User: What is the target, and where does this antibody Fv meet it?

Target sequence: MIYGIGTDIVSLKRIIRLNKKFGQAFAGRILTPEELLEFPQAGKPVNYLAKRFAAKEAFAKAVGTGIRGAVSFRNIGIGHDALGKPEFFYGPALSKWLEEQGISRVSLSMSDEEDTVLAFVVAEK

Starting Fv: VH: QVQLVQSGAEVKKPGASVKVSCKASGYTSTVRYIHWVRQAPGQGLEWMGYIDLKQGKAKYNEKFKGKATMTSDTSASTAYMELSSLRSDDTAVYYCARVFYDNDLTQAYWGQGTTVTVSS VL: DIVMTQSPSTLSASVGDRVTITCKASQSVGDLLAWYQQKPGKAPKLLISDATSLQSGVPSRFSGSGSGTEFTLTISSLQPDDFATYFCQQLLLLPETFGQGTKLEIK

In silico complex, binder last:
């Protein structure tokens, strides 16, 4: 049963401006510690940030809260499963919050074009 | 309760190998990255690398490539590190650690350490 | 590799003293720096993350400051429990690297 859905579209130009304005502070504001390990190794750093930003915004829309409380940029991680498919992982506070809401699974799909990233998220109960 | 529990101390002869385990328990979220850090007697801390438990992919400090092999058992939430062709200068305490974000702070949990002693 | 250099290597102090330990990075690490405390036979304990963020349960007499290439750990009024070795760690680039440590001893 669907709990909610969320989408977000992010331009790379917007991420470039934010990254330029905040430098390393921007990445530290939106990436989990796990993601920060990956970030210096990303072949396309702006694209990496854009995908995480879009995915986390879409997540917040799908669960219905926006970015607030336990639903925060640094509590929402994006990794990959054994097959290489993108998936969410969570800090303990967010994991507990999802359980309390009865959200059993949150699925992610992403697409990107030359200067734009789209994220689509489905939360299930 | 949240913890990383490592396998017990090992005494090995030069040329042997050893496999250290690190089991994550008490976590309400999937444990992704486990770091390995070594500390030789009387020395500082050296980062050896990390493994993504979910993908089974490791990233190594170049210094330890060929010496250390990191693997995982995702279903058991367990990371492994094997040290091969042991030498006396591999004598150290080997720690696993998890770094993650919770309660508006970066958190770090360390295993208790596994002492590996290599002696003739 | 980013080299982290701590000073002093050993520091002798008395209970009640204000203590300062510095950590210098060979290149900018932004604010991606952690401070650890380690007592003999124990795993390191995280005190400060992101250069300045005090961990839960760490006494407020501990503070961190700095960014870029120079960082400071300060203990405002040294207590008996604070005698330990302290390490900084940069988390910007792989391999992650630690400072060589500062041993804080009773004078």
């Amino acid at each position: 049963m669907i709990y909610g859905i969320g989408t977000d579209i992010v331009s790379l130009k917007r991420i470039i401006r934010l990254n330029k304005k905040f430098g390393q502070a921007f990445a530290g504001r939106i990436l989990t510690p796990e993601e920060l390990l990956e970030f210096p190794q990303a072949g396309k750093p702006v694209n990496y940030l854009a995908k995480r930003f879009a995915a986390k915004e879409a997540f917040a829309k799908a669960v219905g809260t926006g970015i607030r409380g336990a639903v925060s940029f640094r509590n929402i991680g994006i990794g990959h499963d054994a097959l290489g498919k993108p998936e969410f992982f969570y800090g303990p506070a967010l994991s507990k919050w999802l359980e309390e809401q009865g959200i059993s699974r949150v699925s992610l799909s992403m697409s990107d074009e030359e200067d734009t990233v789209l994220a689509f998220v489905v939360a299930e109960k | 309760q949240v913890q990383l529990v490592q396998s017990g101390a090992e005494v090995k002869k030069p040329g042997a190998s050893v496999k250290v385990s690190c089991k994550a328990s008490g976590y309400t979220s999937t444990v992704r990255y486990i770091h390995w850090v070594r500390q030789a007697p009387g020395q500082g801390l050296e980062w050896m690398g990390y493994i993504d438990l979910k993908q089974g992919k490791a990233k190594y400090n170049e210094k330890f490539k060929g010496k250390a092999t990191m693997t995982s058992d995702t279903s058991a939430s367990t990371a492994y590190m094997e040290l091969s062709s042991l030498r006396s200068d591999d004598t150290a305490v080997y720690y696993c650690a998890r770094v993650f974000y919770d309660n508006d702070l970066t958190q770090a949990y360390w295993g208790q350490g596994t002492t590996v002693t290599v002696s003739s | 590799d980013i080299v982290m250099t701590q000073s002093p290597s050993t520091l002798s102090a008395s209970v009640g003293d204000r203590v300062t330990i510095t950590c210098k990075a060979s290149q900018s690490v932004g604010d991606l720096l952690a401070w650890y405390q380690q007592k003999p036979g124990k795993a390191p304990k995280l005190l400060i993350s992101d250069a300045t963020s005090l961990q839960s349960g760490v006494p407020s007499r501990f503070s961190g400051s700095g960014s870029g290439t120079e960082f400071t750990l300060t203990i405002s009024s040294l207590q008996p429990d604070d005698f330990a070795t302290y390490f900084c760690q940069q988390l910007l680039l792989l391999p992650e690297t630690f400072g060589q440590g500062t041993k804080l001893e009773i004078k």

Advisor: The target is holo-[acyl-carrier-protein] synthase from Neisseria meningitidis. Its site combines helical residues, including Pro33, Leu37, Arg74 and Pro92, with strand residues such as His80, Glu87 and Phe89. Every structure and binding verdict here comes from prediction, not measurement. Numbering is sequential along each chain, heavy and light denote the antibody, and the baseline is the best design so far.

User: Does heavy Ser29Ile/His35Trp improve binding over the starting baseline?

Advisor: No, predicted binding declines. Heavy Ile29 rests against target Pro92, which serine only grazes, but heavy Trp35 loses most of histidine's contact with target Leu37. The larger ring may fit poorly, though either change could be responsible.

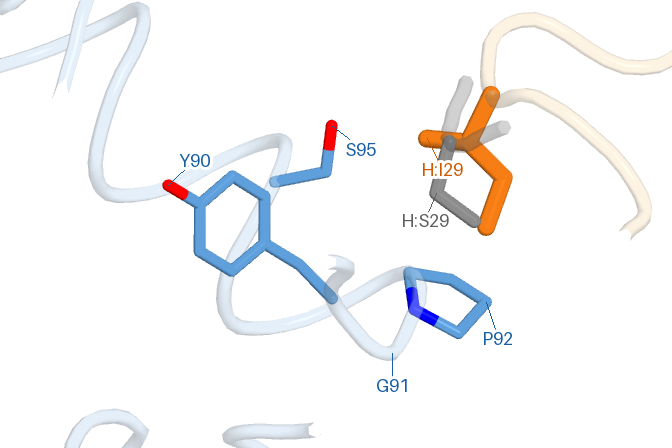
Heavy Ser29Ile beside target Tyr90, Pro92 and Ser95, with the old side chain gray, the new one orange and target residues blue. In every panel, a dashed line is a polar contact in that particular model; some don't hold up in repeat predictions, and the text doesn't count them.

User: Should heavy Gln55Asn/light Leu93Arg go into affinity maturation?

Advisor: Yes, it seems to boost predicted binding slightly, and both changes enter the baseline. The shorter heavy Asn55 hydrogen-bonds to the target backbone at His80 instead of Asp81, while light Arg93 largely gives up leucine's contact with target Pro40. Neither change can be credited alone.

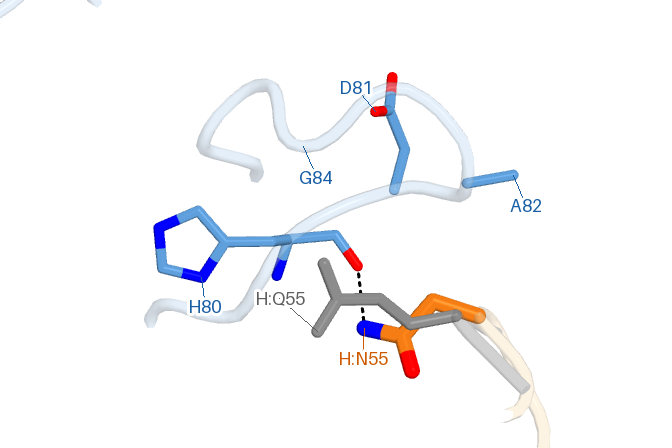
Heavy Gln55Asn beside target His80, Asp81 and Ala82.

User: Does heavy Arg32Tyr improve affinity?

Advisor: No, predicted affinity drops sharply. In CDR-H1, arginine forms a salt bridge with target Glu87, hydrogen-bonds to the target His80 backbone and lies against target Phe89. With tyrosine, the antibody has no reliable placement, perhaps because a rigid ring cannot follow arginine's path.

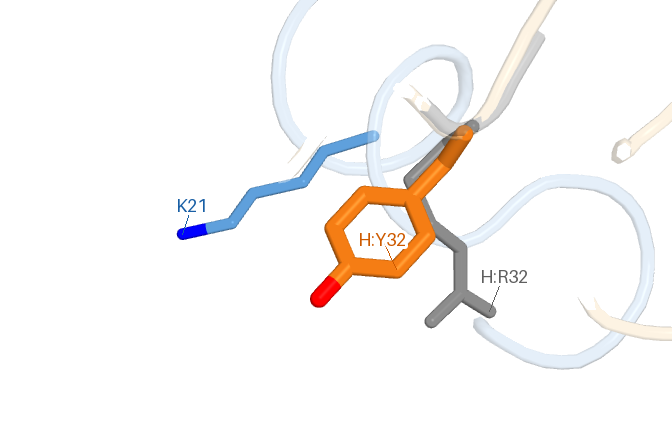
Heavy Arg32Tyr with target Lys21, the old binder overlaid on the new pose.

User: Does heavy Arg32Asn bind more tightly or more loosely than the baseline?

Advisor: More loosely, in the prediction. The short asparagine keeps none of arginine's contacts, and heavy Lys54 also loses its salt bridge to target Glu87. The grip on the target's strands appears to loosen across two antibody loops.

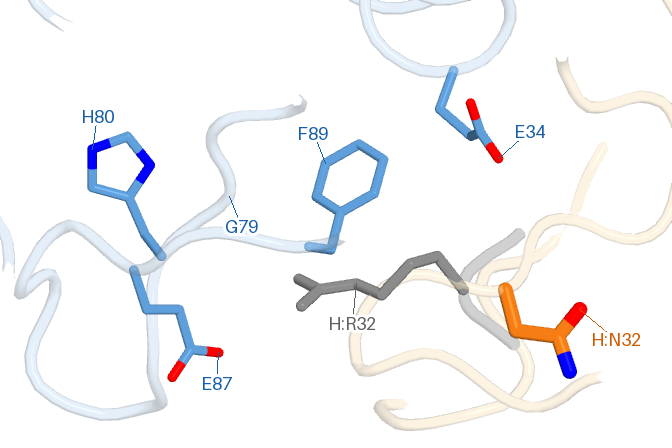
Heavy Arg32Asn with target His80, Glu87 and Phe89.

User: Does heavy Arg32Lys reduce affinity?

Advisor: No, predicted affinity stays about level, and arginine remains. Lysine lies against target Glu34 and Phe89 without arginine's salt bridge or hydrogen bond, suggesting that those polar links are dispensable.

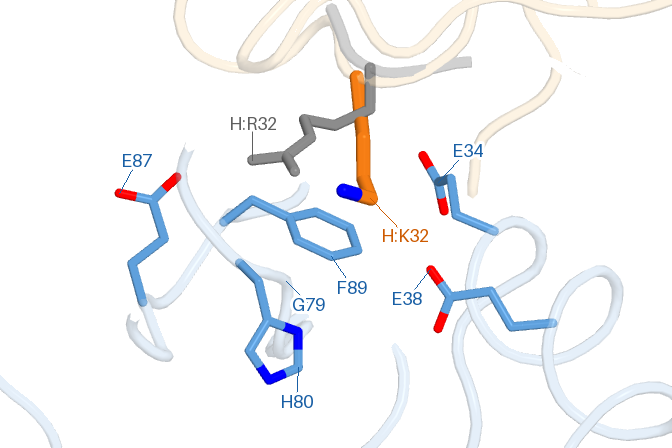
Heavy Arg32Lys with target Glu34, Glu87 and Phe89.

User: Is heavy Lys59Tyr/light Gly30His affinity-enhancing, affinity-reducing or affinity-neutral?

Advisor: Affinity-neutral as modelled, so neither change is kept. Heavy Tyr59 still touches target Gln41 but lacks lysine's hydrogen bond. Light His30 leans on target Gln24, replacing a hydrogen bond from the glycine backbone.

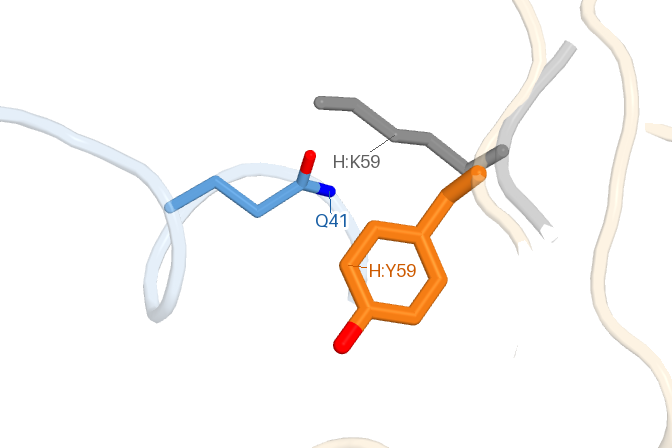
Heavy Lys59Tyr beside target Gln41.

User: Compared with the baseline, does light Gly30Ser improve binding?

Advisor: Yes, predicted binding improves slightly, and serine is carried forward. This CDR-L1 position loses its backbone hydrogen bond to target Gln24 and gains no stable contact in this model, so the contacts do not explain the improvement.

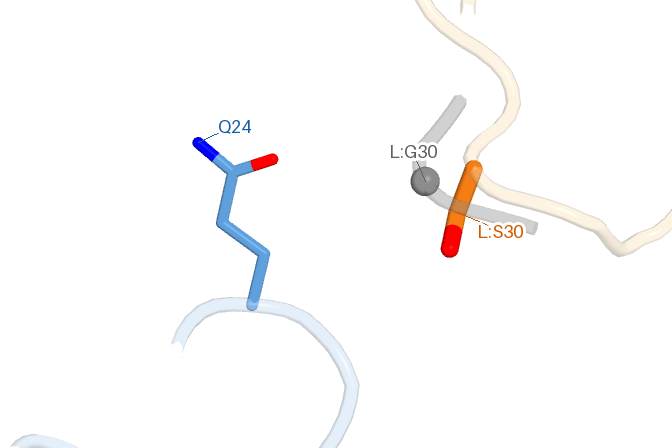
Light Gly30Ser beside target Gln24.

User: Should heavy Arg32Met go into maturation?

Advisor: It is optional, as predicted binding seems unaffected, and the baseline keeps arginine. Methionine holds no lasting contact with target His80, Glu87 or Phe89. Across the variants here, a long, flexible side chain seems to matter more than charge, although the contacts do not show why methionine suffices.

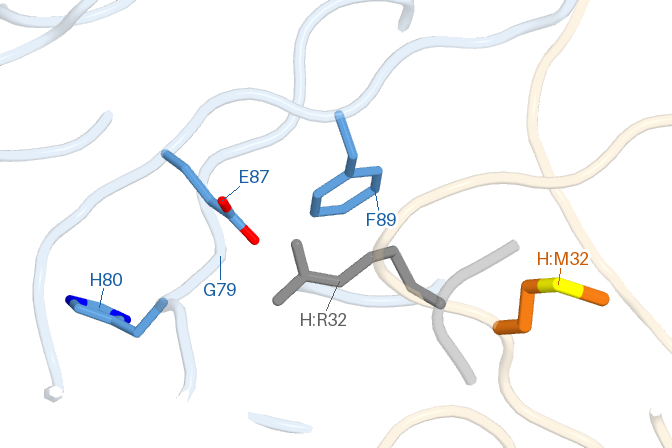
Heavy Arg32Met with target His80, Glu87 and Phe89.

User: Does heavy Asn103Val raise affinity?

Advisor: No, computed affinity is steady, so asparagine stays. This CDR-H3 position trades a glancing contact with target Ala93 for a hydrogen bond from its own backbone to target Asn75. Losses elsewhere, including the bond from heavy Lys59 to target Gln41, may offset that gain.

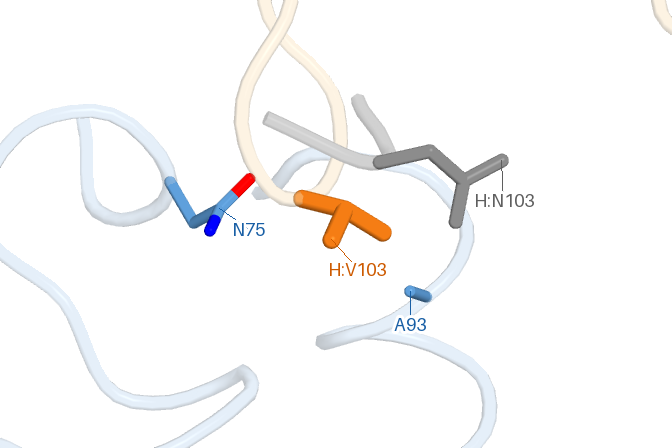
Heavy Asn103Val with target Asn75 and Ala93.

User: Is heavy Thr28Met/His35Phe a tighter or looser binder than the baseline?

Advisor: It is predicted to be looser. Heavy Met28 lacks the hydrogen bond from threonine's backbone to target Ser95, and heavy Phe35 only skims target Leu37. Both designs with a larger ring replacing heavy His35 weaken that contact and fare worse, but each carries a second change.

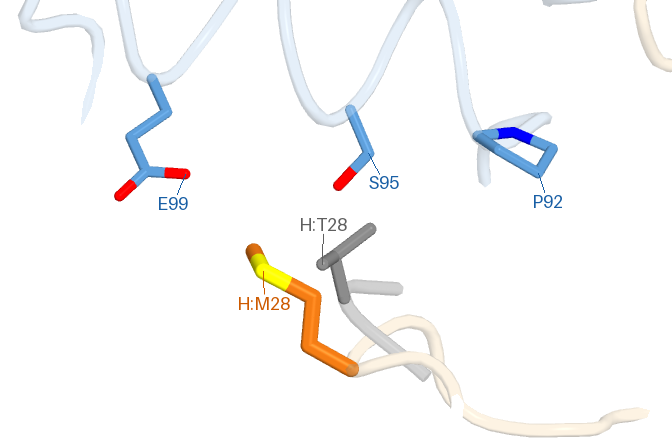
Heavy Thr28Met with target Pro92, Ser95 and Glu99.

User: Does heavy Val99Pro/Phe100Val reduce affinity?

Advisor: Yes, predicted affinity falls greatly. In the baseline, heavy Val99 brushes target Pro33 and Glu34, and heavy Phe100 sits against target Pro92. The variant has no dependable pose. Proline might distort CDR-H3, and valine removes an aromatic surface, but their effects are not separated.

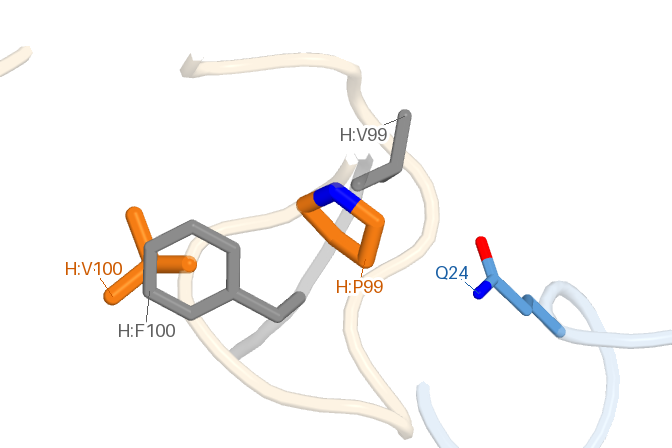
Heavy Val99Pro/Phe100Val with target Gln24, the old binder overlaid on the new pose.

User: How would you categorise heavy Thr106Val/light Leu32Ile?

Advisor: Strongly affinity-reducing, by prediction. Heavy Val106 grazes target Pro33 and Arg74 just as threonine does, while light Ile32 loses leucine's faint contact with target Leu36. These small differences hardly explain the drop, though hydrogen bonds lost elsewhere, to the target backbone at Tyr90 and His80, suggest a wider shift.

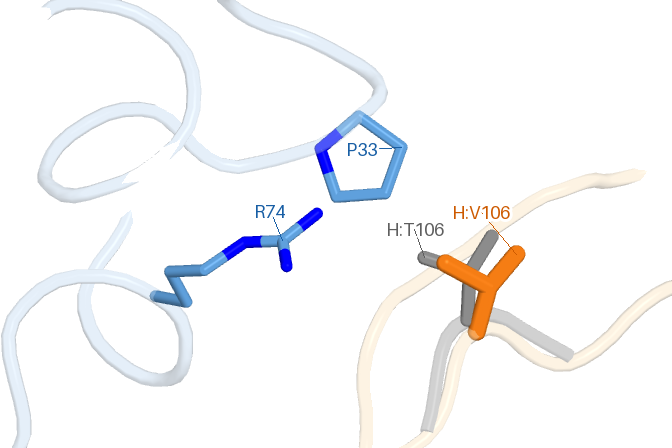
Heavy Thr106Val with target Pro33 and Arg74.

User: Does heavy Ser29Trp improve on the baseline's binding?

Advisor: No, predicted binding declines steeply. The baseline's serine hydrogen-bonds to the backbone of target Tyr90, whereas tryptophan leaves the complex without a convincing arrangement. Space here may be tight, which would also fit the earlier design containing heavy Ile29.

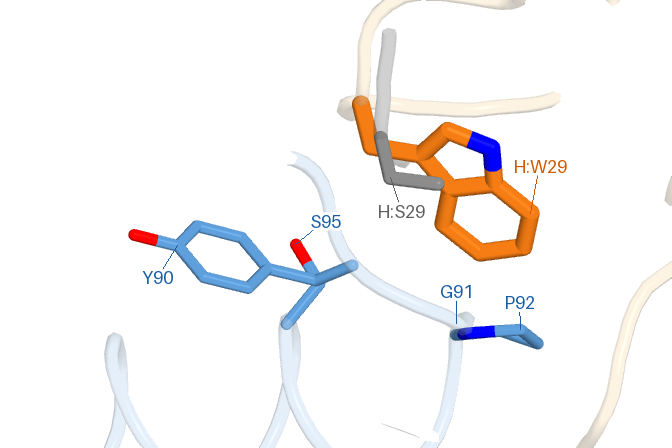
Heavy Ser29Trp with target Tyr90, Gly91 and Pro92.

User: Should heavy Phe100Leu go into maturation?

Advisor: No, it seems to undermine predicted binding severely. Phenylalanine's contact with target Pro92 gives way to an uncertain placement of the whole antibody. Aromatic faces often pair well with proline rings, and this single change suggests that being hydrophobic is not enough.

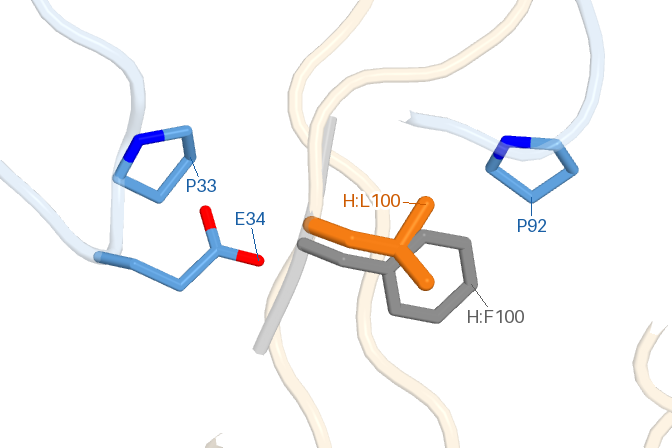
Heavy Phe100Leu with target Pro33, Glu34 and Pro92.

User: Does light Glu96Ala improve affinity?

Advisor: Yes, predicted affinity improves, and alanine joins the baseline. The CDR-L3 glutamate presses against target Leu37, while alanine makes no persistent contact. Removing a charge from beside a hydrophobic side chain may spare the cost of stripping away its water. That could outweigh the contacts lost elsewhere, including heavy His35 against target Leu37.

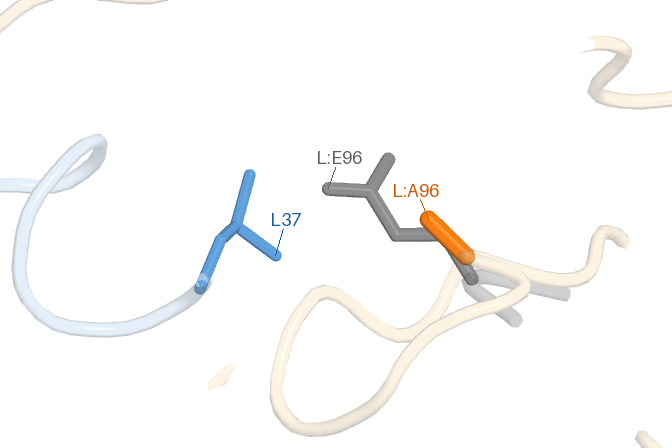
Light Glu96Ala beside target Leu37.

User: Does light Leu32Phe bind more tightly or more loosely?

Advisor: Neither, it is expected to bind about as well, so leucine stays. Phenylalanine keeps the contact with target Leu36 and reaches target Gly28, but heavy Tyr33 loses its contact with target Leu37, possibly cancelling the gain.

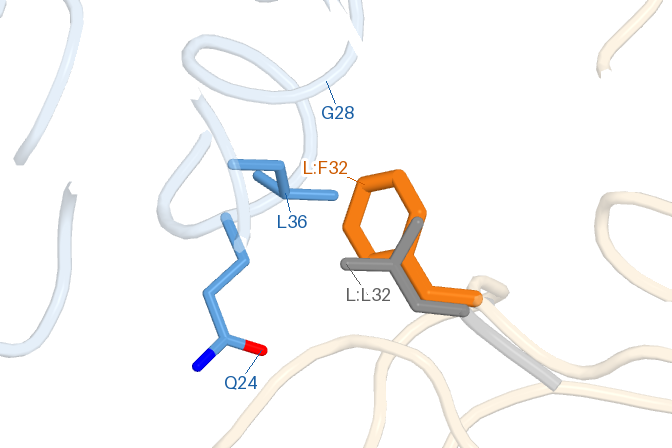
Light Leu32Phe with target Gln24, Gly28 and Leu36.

User: Which design is best overall?

Advisor: The one carrying heavy Gln55Asn and light Gly30Ser/Leu93Arg/Glu96Ala, which is predicted to bind far better than the start and has a confidently modelled interface.

Its sequence: VH: QVQLVQSGAEVKKPGASVKVSCKASGYTSTVRYIHWVRQAPGQGLEWMGYIDLKNGKAKYNEKFKGKATMTSDTSASTAYMELSSLRSDDTAVYYCARVFYDNDLTQAYWGQGTTVTVSS VL: DIVMTQSPSTLSASVGDRVTITCKASQSVSDLLAWYQQKPGKAPKLLISDATSLQSGVPSRFSGSGSGTEFTLTISSLQPDDFATYFCQQLLRLPATFGQGTKLEIK

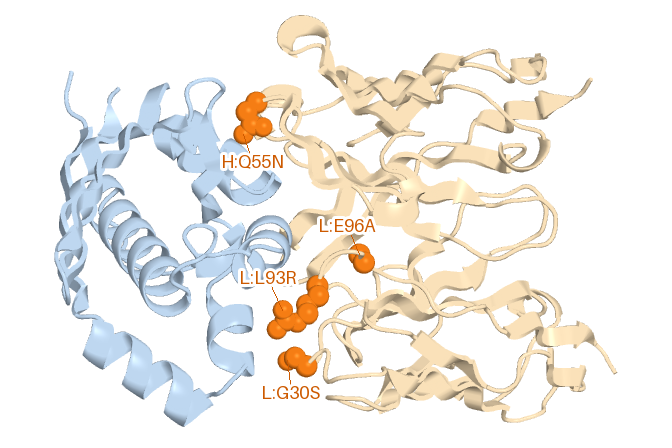
The whole final complex, with the target pale blue, the binder pale orange and side chains that differ from the start as orange spheres.

User: What does this target want from a binder?

Advisor: The predictions favor aromatic side chains over the target's helices: heavy Phe100 on target Pro92, heavy Tyr101 on target Pro33 and Arg74, and heavy Tyr33 and Tyr50 on target Leu37. Of these, only Phe100 is varied, and leucine cannot replace it.

Polar contacts complete the modelled interface. Heavy Arg32 and Lys54 pair with target Glu87, light Asp50 pairs with target Arg74, and heavy Asn55 and Asp102 hydrogen-bond to the target backbone. At heavy position 32, the predictions accept long, flexible arginine, lysine or methionine. They prefer small, uncharged alanine to glutamate at light position 96 and, slightly, serine to glycine at light position 30.

They disfavor tyrosine or asparagine at heavy position 32 and tryptophan at heavy position 29. Larger rings at heavy position 35, proline at heavy position 99 and heavy Thr106Val/light Leu32Ile also look risky, though that evidence comes only from paired changes.